Scientist: The target is a bacterial 7-carboxy-7-deazaguanine synthase, possibly just one domain of it, and the binder is a nanobody, numbered sequentially along its chain.

The target reads: MLITKGDELKIVYPQDGLDPSNFLDLDFEVFSLQPMDNPEYKNNLKQSLHYCRTHPEWRLSLQTHKYLQVP

The starting nanobody reads: EVQLQESGGGLVQAGGSLRLSCAASGSISDFLIVGWYRQAPGKQREVVAVIEISGSTNYVDSVKGRFTISRDNAKNTVYLQMNSLKPEDTAVYYCNVFRLVDDLVEEWGKGTLVTVSS

Modelled complex:
Amino acid sequence: MLITKGDELKIVYPQDGLDPSNFLDLDFEVFSLQPMDNPEYKNNLKQSLHYCRTHPEWRLSLQTHKYLQVP
Amino acid sequence: EVQLQESGGGLVQAGGSLRLSCAASGSISDFLIVGWYRQAPGKQREVVAVIEISGSTNYVDSVKGRFTISRDNAKNTVYLQMNSLKPEDTAVYYCNVFRLVDDLVEEWGKGTLVTVSS
């Protein structure tokens, strides 16, 4: 799905050959990284958090239902 | 292990306000998700509000516009500002945190009682 304009651009991180900085010229209000949900999730979370801390244009996006104990 | 201590509960009349605090025994800068939950007598514990490390917040519909979750990293404390309180808000309120150490770790506070009288 290609969305080039809107309120939030969310990309899954990391991905081979993907540099998040290449998306910053798109017309979005918010840029978010979502850690890839695979067997390496803990490492993906660490990398995504580190990237966001060193690149202030990017927010860390979590899928909060995975963490919350809700009925 | 981080210890969480809630405070600020008490008895308040309907329409009143309280601010709950969740003080952590260490830095909260690495808290990925902090949540406030509540458990009324005879009911299941329910989520009230969450704040993510990004600052993003979410609320259960029944408290939207009345409650505000916030965090103060300098004081290692998360807050729940509760305005326009109703008798149905009466519950024990718990803070909960998810943090990343070597693994994802969940920590719970001991709870603070809020009683809203009509």
């Amino acid at each position: 799905m290609l969305i080039t304009k809107g309120d939030e651009l969310k990309i899954v991180y990391p991905q081979d050959g993907l540099d998040p900085s290449n998306f910053l010229d798109l017309d979005f209000e918010v840029f978010s990284l979502q850690p890839m949900d695979n067997p390496e999730y803990k490492n993906n979370l660490k990398q995504s958090l580190h990237y966001c801390r060193t690149h202030p244009e990017w927010r860390l996006s979590l899928q909060t239902h995975k963490y919350l104990q809700v009925p | 292990e981080v210890q969480l201590q809630e405070s600020g509960g008490g008895l308040v009349q309907a329409g009143g306000s309280l601010r709950l605090s969740c003080a952590a025994s260490g830095s909260i800068s690495d808290f990925l998700i902090v949540g406030w939950y509540r458990q009324a007598p005879g009911k299941q514990r329910e989520v009230v509000a969450v704040i993510e490390i990004s600052g993003s917040t979410n609320y259960v519909d029944s408290v939207k516009g009345r409650f505000t979750i916030s965090r103060d990293n300098a004081k290692n404390t998360v807050y729940l500002q509760m305005n326009s309180l109703k008798p149905e808000d009466t519950a024990v309120y718990y803070c909960n945190v998810f943090r990343l150490v070597d693994d994802l770790v969940e920590e719970w506070g001991k709870g603070t009682l809020v009683t809203v009288s009509s």

Where is the site?

Colleague: It spans the target's helical residues K42, L45, K46, L49, R53, T64 and Y67, and its loop residues R59, L60, L62 and L68 through P71. All the structures and effects on binding we discuss come from prediction, with no laboratory measurement behind them.

Scientist: Is the nanobody predicted to bind worse after F98L and E106N, both in CDR3?

Colleague: No, better, so this mutant becomes the current lead. Leucine rests against target Y67 as phenylalanine did, while N106 touches target Q69 without the glutamate's hydrogen bond. In the binder's framework, Y37 reaches target V70 and R45 hydrogen-bonds to the Q69 backbone. Binder E52 now hydrogen-bonds to target T64, and binder V50 loses its packing with target L68. Neither swap can be credited alone.

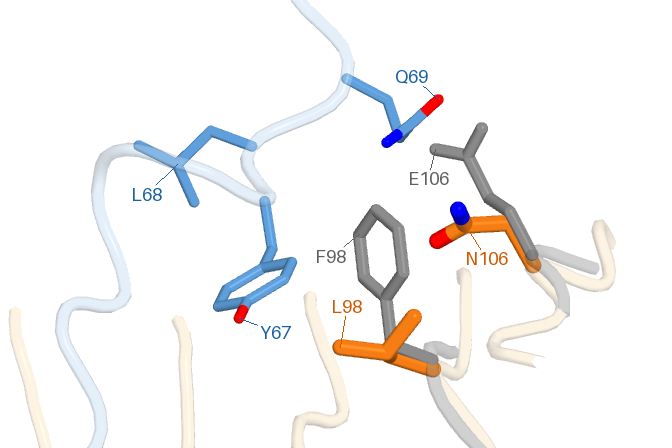
F98L and E106N beside target Y67, L68 and Q69, with old side chains gray, new ones orange and the target blue. Only one of the repeated predictions is pictured each time, with dashes for its possible hydrogen bonds; a bond that most other predictions lack is treated as absent in the text.

Scientist: Assume I33L is introduced in CDR1. Is binding predicted to drop?

Colleague: No, it stays about level, and the lead keeps I33. Isoleucine touches target L62, T64 and Y67, whereas leucine keeps only T64. Binder D103 gains packing with target K42, which may compensate.

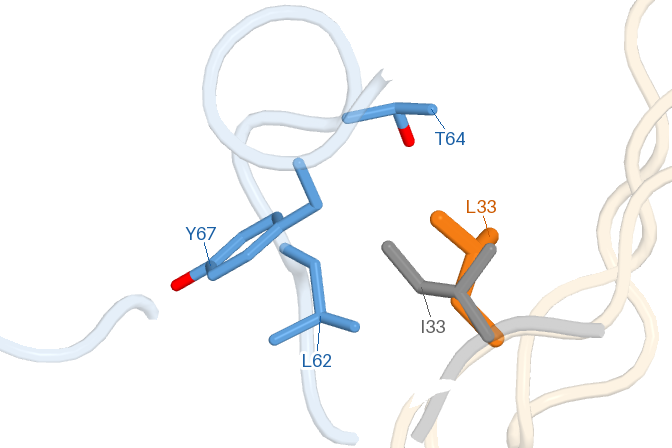
I33L with target L62, T64 and Y67.

Scientist: Is the L104K mutant, in CDR3, expected to be a poorer binder than the current lead?

Colleague: Yes, far poorer. Leucine lies against the ring of target Y67, and with lysine no reliable pose emerges. A charged side chain probably suits that hydrophobic contact badly.

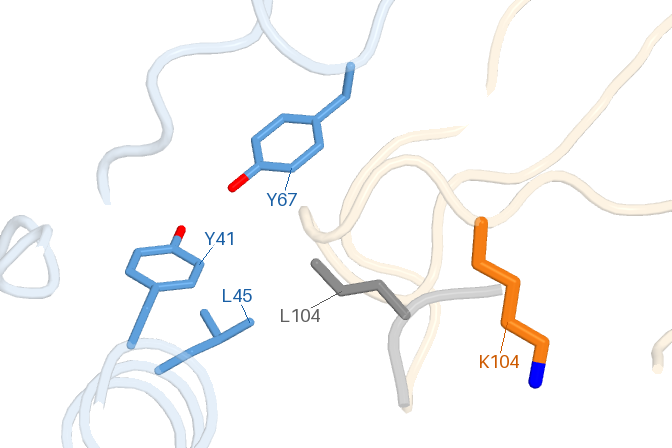
L104K laid onto the earlier design's pose, with target Y41, L45 and Y67.

Scientist: Is modelled binding worse after S54N in CDR2 together with D102L in CDR3?

Colleague: Yes, worse. N54 keeps serine's contact with target R59 and adds a hydrogen bond to the target's L60 backbone. But L102 only grazes target K42 and K46, where the aspartate's backbone hydrogen-bonded to K42. Binder V50 regains target L68, while binder Y37 and R45 lose their bonds to the target's Q69 backbone. The losses may outweigh the gains, though the swaps can't be separated.

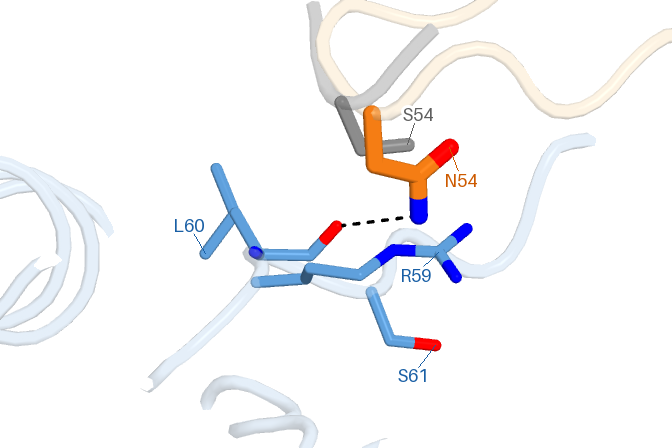
S54N with target R59, L60 and S61.

Scientist: Suppose V101Y goes into CDR3. Does predicted binding fall?

Colleague: No, it holds about steady, and the lead is unchanged. Valine and tyrosine both just brush target K46, so the larger ring seems to find little to grip.

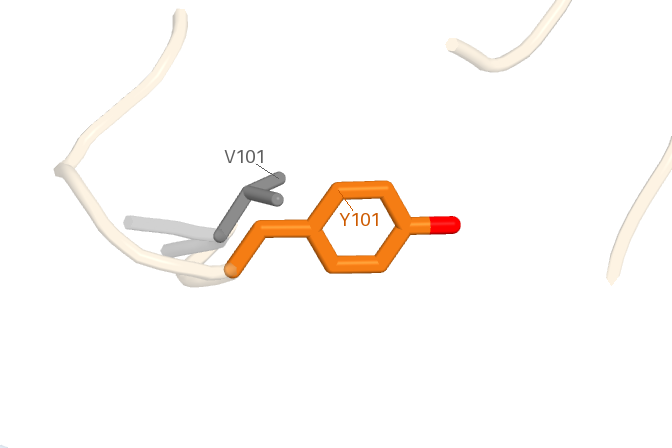
V101Y, with no target residue close enough to be drawn.

Scientist: Is the neighboring L100A mutant a poorer binder in the predictions?

Colleague: Yes, by a wide margin. Leucine nestles against L45 and K46 on the target's helix, and the alanine mutant can't be placed with confidence. A lone methyl group is presumably too short to cover that surface.

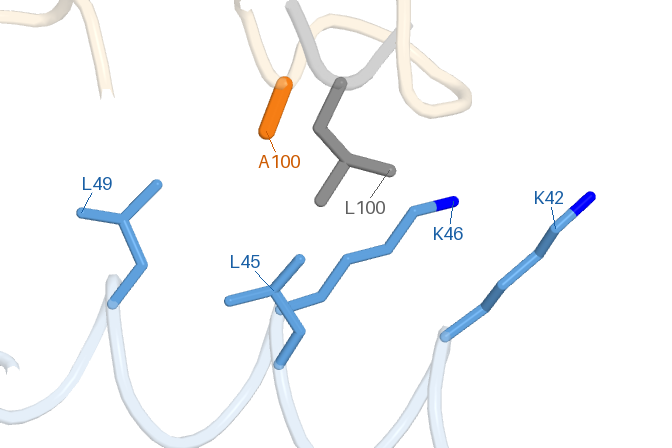
L100A with target K42, L45, K46 and L49.

Scientist: Is the nanobody expected to bind worse than the current lead after N106L?

Colleague: Yes, worse, and its pose is uncertain. Asparagine sits against target Q69, as the original glutamate did. Leucine is close to asparagine in size but nonpolar, which suggests that this spot beside the glutamine's amide prefers a polar partner.

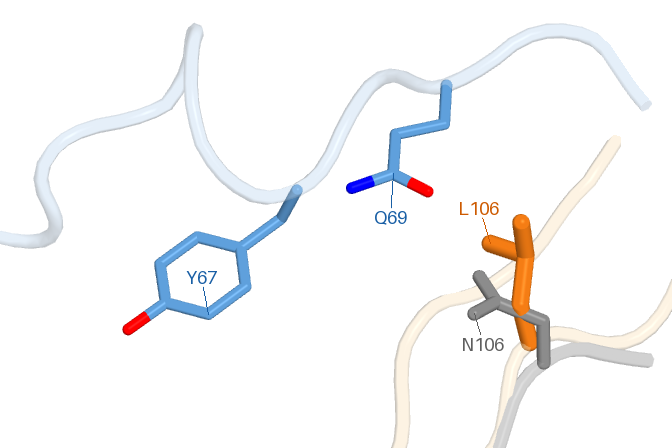
N106L with target Y67 and Q69.

Scientist: Assume L98W is introduced. Is binding predicted to drop?

Colleague: No, it's predicted to rise, and this is now the current lead. Leucine's contact is with target Y67, while tryptophan spans Y67 and Q69 and hydrogen-bonds to the Y67 backbone. A broad ring carrying an NH donor plausibly suits a patch that offers both packing surface and a backbone carbonyl. Binder D102 also gains a backbone bond to target K46, though binder R45 loses its bond to Q69.

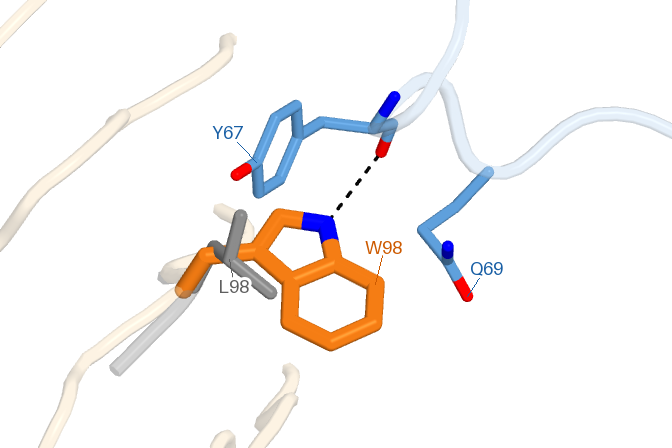
L98W with target Y67 and Q69.

Scientist: Is the V50L mutant, in CDR2, computed to be a poorer binder?

Colleague: No, a better one, so L50 joins W98 and N106 in the current lead. Both valine and leucine only skim target T64 and L68, and binder E52 trades its hydrogen bond with T64 for packing. These contacts don't explain the gain.

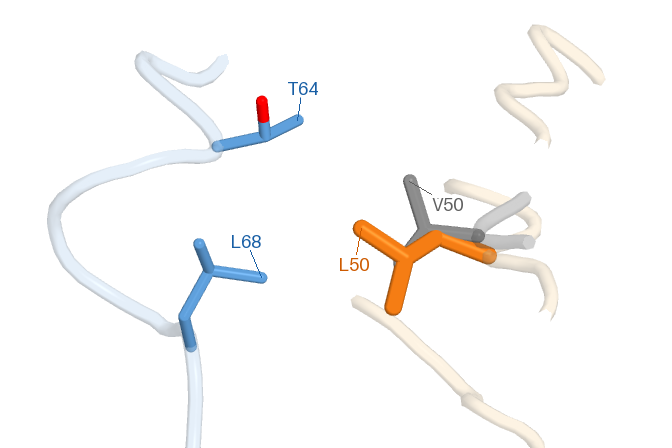
V50L with target T64 and L68.

Scientist: Is predicted binding worse after I53L in CDR2 plus D103V in CDR3?

Colleague: Yes, much worse, with no dependable pose. In the lead, I53 leans on target L60 and D103 forms a salt bridge with target K42. Valine can't pair with a charge, and leucine branches differently from isoleucine, so either swap could be responsible.

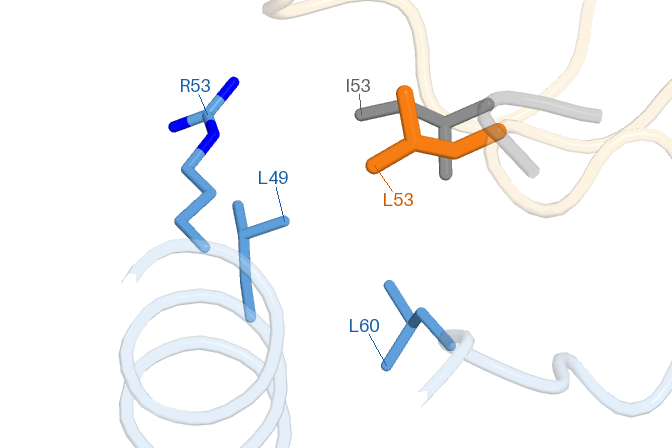
I53L with target L49, R53 and L60.

Scientist: Say I33H in CDR1 comes with E52D in CDR2. Is binding expected to drop?

Colleague: Yes, sharply. Isoleucine touches target L62 and Y67, but the more polar histidine keeps only Y67. The shorter aspartate leaves target T64 and merely grazes L62. Binder L50 gains packing with target L68, yet binder Y37, N96 and L104 lose it with target V70, Q69 and L45, respectively. The pair seems to loosen the interface well beyond its own positions.

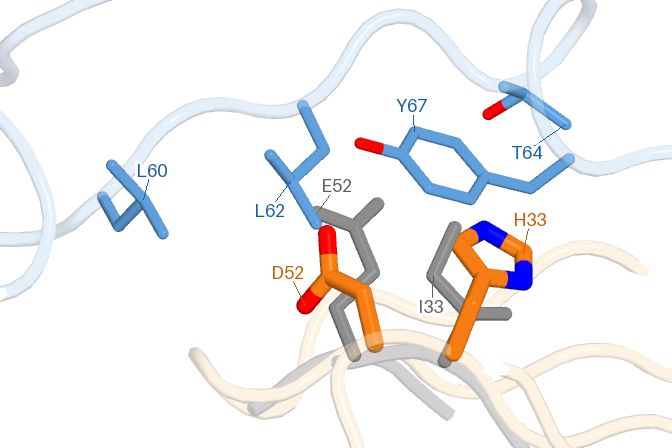
I33H and E52D with target L60, L62, T64 and Y67.

Scientist: Is the W98I mutant predicted to be a poorer binder than the current lead?

Colleague: Yes, far poorer. Isoleucine still touches target Y67 and Q69, but its side chain can't supply tryptophan's hydrogen bond to the Y67 backbone. Binder S29 also loses its backbone bond to target R53, while binder E52 returns to hydrogen-bonding with target T64. Simply reaching the same residues appears to be insufficient.

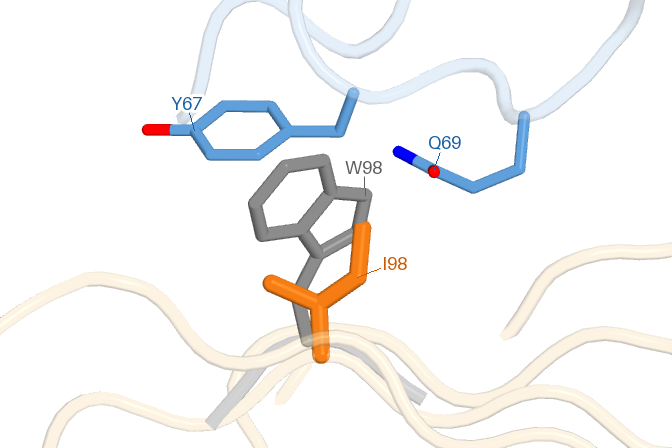
W98I with target Y67 and Q69.

Scientist: Does the nanobody bind worse in the model after I53P and N58I, both in CDR2?

Colleague: Yes, much worse. Proline keeps isoleucine's contact with target L60 and adds L62, I58 settles against target T64 where asparagine hardly reached, and binder N106 gains a hydrogen bond to target Q69. The contacts don't account for the drop. Proline might strain the loop, but it isn't tried alone.

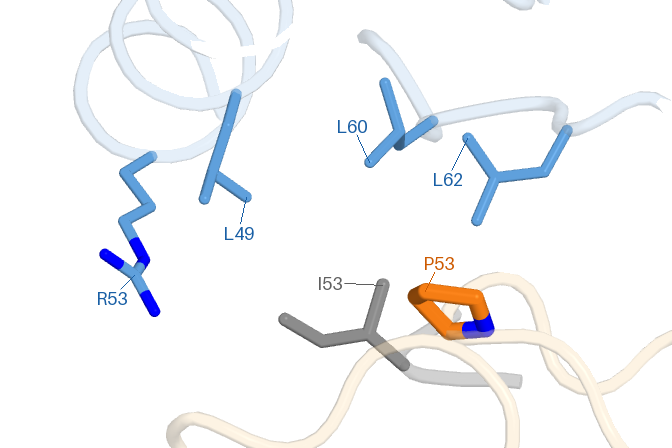
I53P with target L49, R53, L60 and L62.

Scientist: Assume W98Y is introduced. Does predicted binding fall?

Colleague: Yes, it falls, though less than with isoleucine. Tyrosine still covers target Y67 and Q69, but its hydrogen bond goes to Q69 instead of the Y67 backbone. The salt bridge from binder D30 to target R53 also disappears. This smaller polar ring seems only a partial substitute.

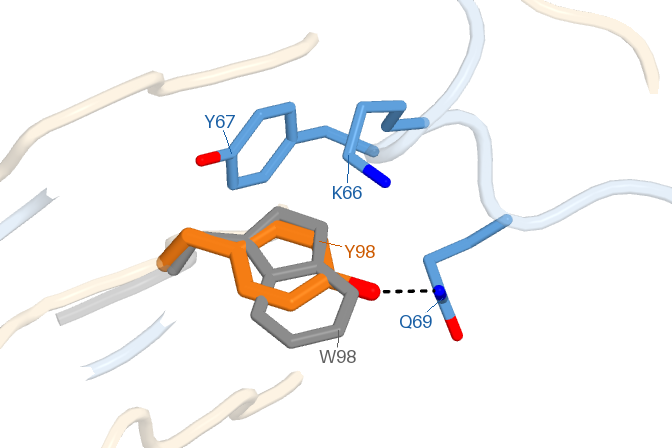
W98Y with target K66, Y67 and Q69.

Scientist: Is the L104S mutant expected to be a poorer binder?

Colleague: Yes, far poorer. In the current lead L104 rests against target L45, and serine makes no lasting contact. Binder D102 loses its backbone bond to target K46, although binder I53 picks up target L49. Together with the lysine result, this suggests position 104 needs hydrophobic bulk.

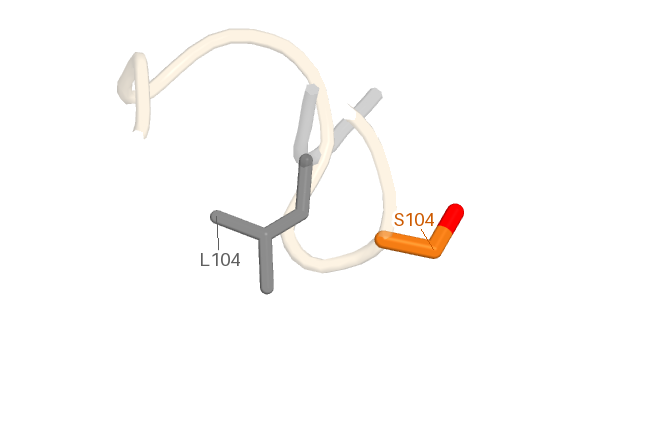
L104S, with the old binder laid onto the new pose and no target residue close enough to be drawn.

Scientist: Is modelled binding worse after L32N in CDR1 with D103P in CDR3?

Colleague: Yes, much worse, and no trustworthy pose is found. Asparagine puts a polar group where leucine meets target L45, while proline removes the charge that pairs with target K42 and restricts the backbone. Both mutants lacking D103 fare badly, but each carries a second swap, so its role remains an inference.

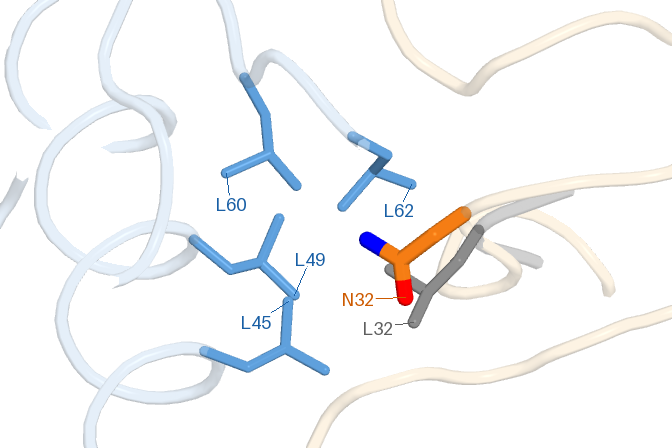
L32N laid onto the earlier design's pose, with target L45, L49, L60 and L62.

Scientist: Suppose W98K is introduced. Is binding predicted to drop?

Colleague: Yes, steeply, and the pose is left in doubt. Lysine can donate hydrogen bonds, but a flexible, charged chain probably can't replace the flat surface that tryptophan lays over target Y67 and Q69.

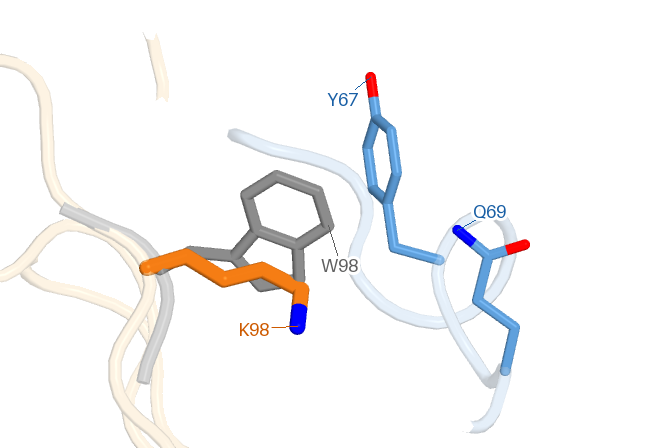
W98K with target Y67 and Q69.

Scientist: Is the W98G mutant computed to be a poorer binder than the current lead?

Colleague: Yes, far poorer, again without a convincing pose. Glycine has no side chain to cover target Y67 and Q69 or bond to the Y67 backbone, so it likely leaves a gap.

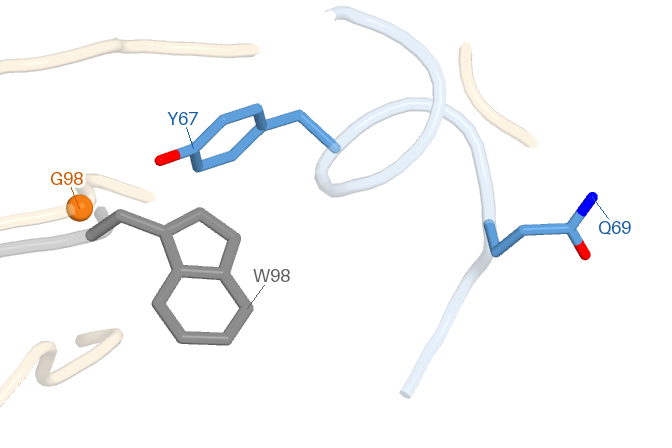
W98G with target Y67 and Q69.

Scientist: Is predicted binding worse after S29V in CDR1?

Colleague: No, about the same, and the lead keeps S29. Serine and valine both hydrogen-bond to target R53 through their own backbone, which probably explains why the side chain matters little.

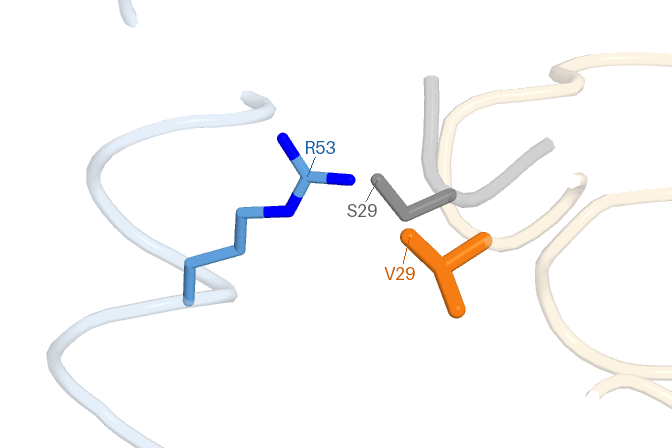
S29V with target R53.

Scientist: Which design comes out best overall?

Colleague: The one with V50L, F98W and E106N relative to the start. It is predicted to bind far better than the starting nanobody, with moderate confidence in the modelled interface.

Its sequence reads: EVQLQESGGGLVQAGGSLRLSCAASGSISDFLIVGWYRQAPGKQREVVALIEISGSTNYVDSVKGRFTISRDNAKNTVYLQMNSLKPEDTAVYYCNVWRLVDDLVNEWGKGTLVTVSS

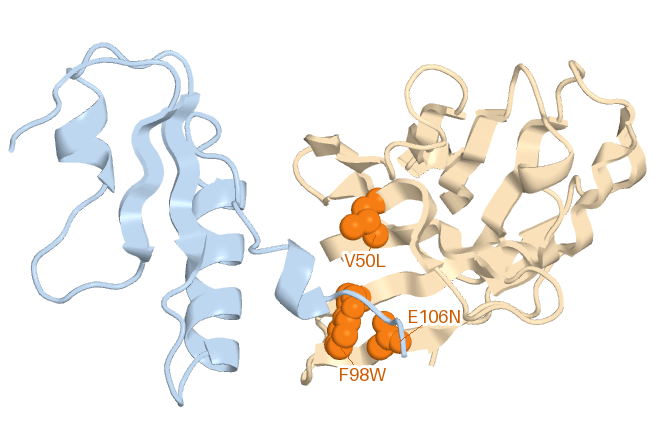
The whole final complex, with the target pale blue, the binder pale orange and side chains that differ from the start as orange spheres.

Scientist: So what does this target want from a binder?

Colleague: The predictions favor tryptophan at binder position 98, covering target Y67 and Q69 and bonding to the Y67 backbone. Around Q69 they favor polar N106, with binder Y37, N96 and W108 also in contact. Along the target's L45 and K46, they favor leucine-sized hydrophobic side chains at binder positions 100 and 104. Leucine is also preferred to valine at binder 50, for unclear reasons.

The best model also has binder L32, I33 and I53 against target L45, L62 and L60, binder E52 against target T64, and salt bridges from binder D30 and D103 to target R53 and K42. These look worth keeping, though the evidence is weaker: most change only in pairs, D30 is never swapped, and leucine is tolerated at 33. Binder positions 29 and 101 each accept the one swap tried.

The predictions argue against shrinking L100, putting a polar or charged residue at 104, making 106 hydrophobic, or replacing W98 with any of the smaller side chains tried, even those that touch the same target residues.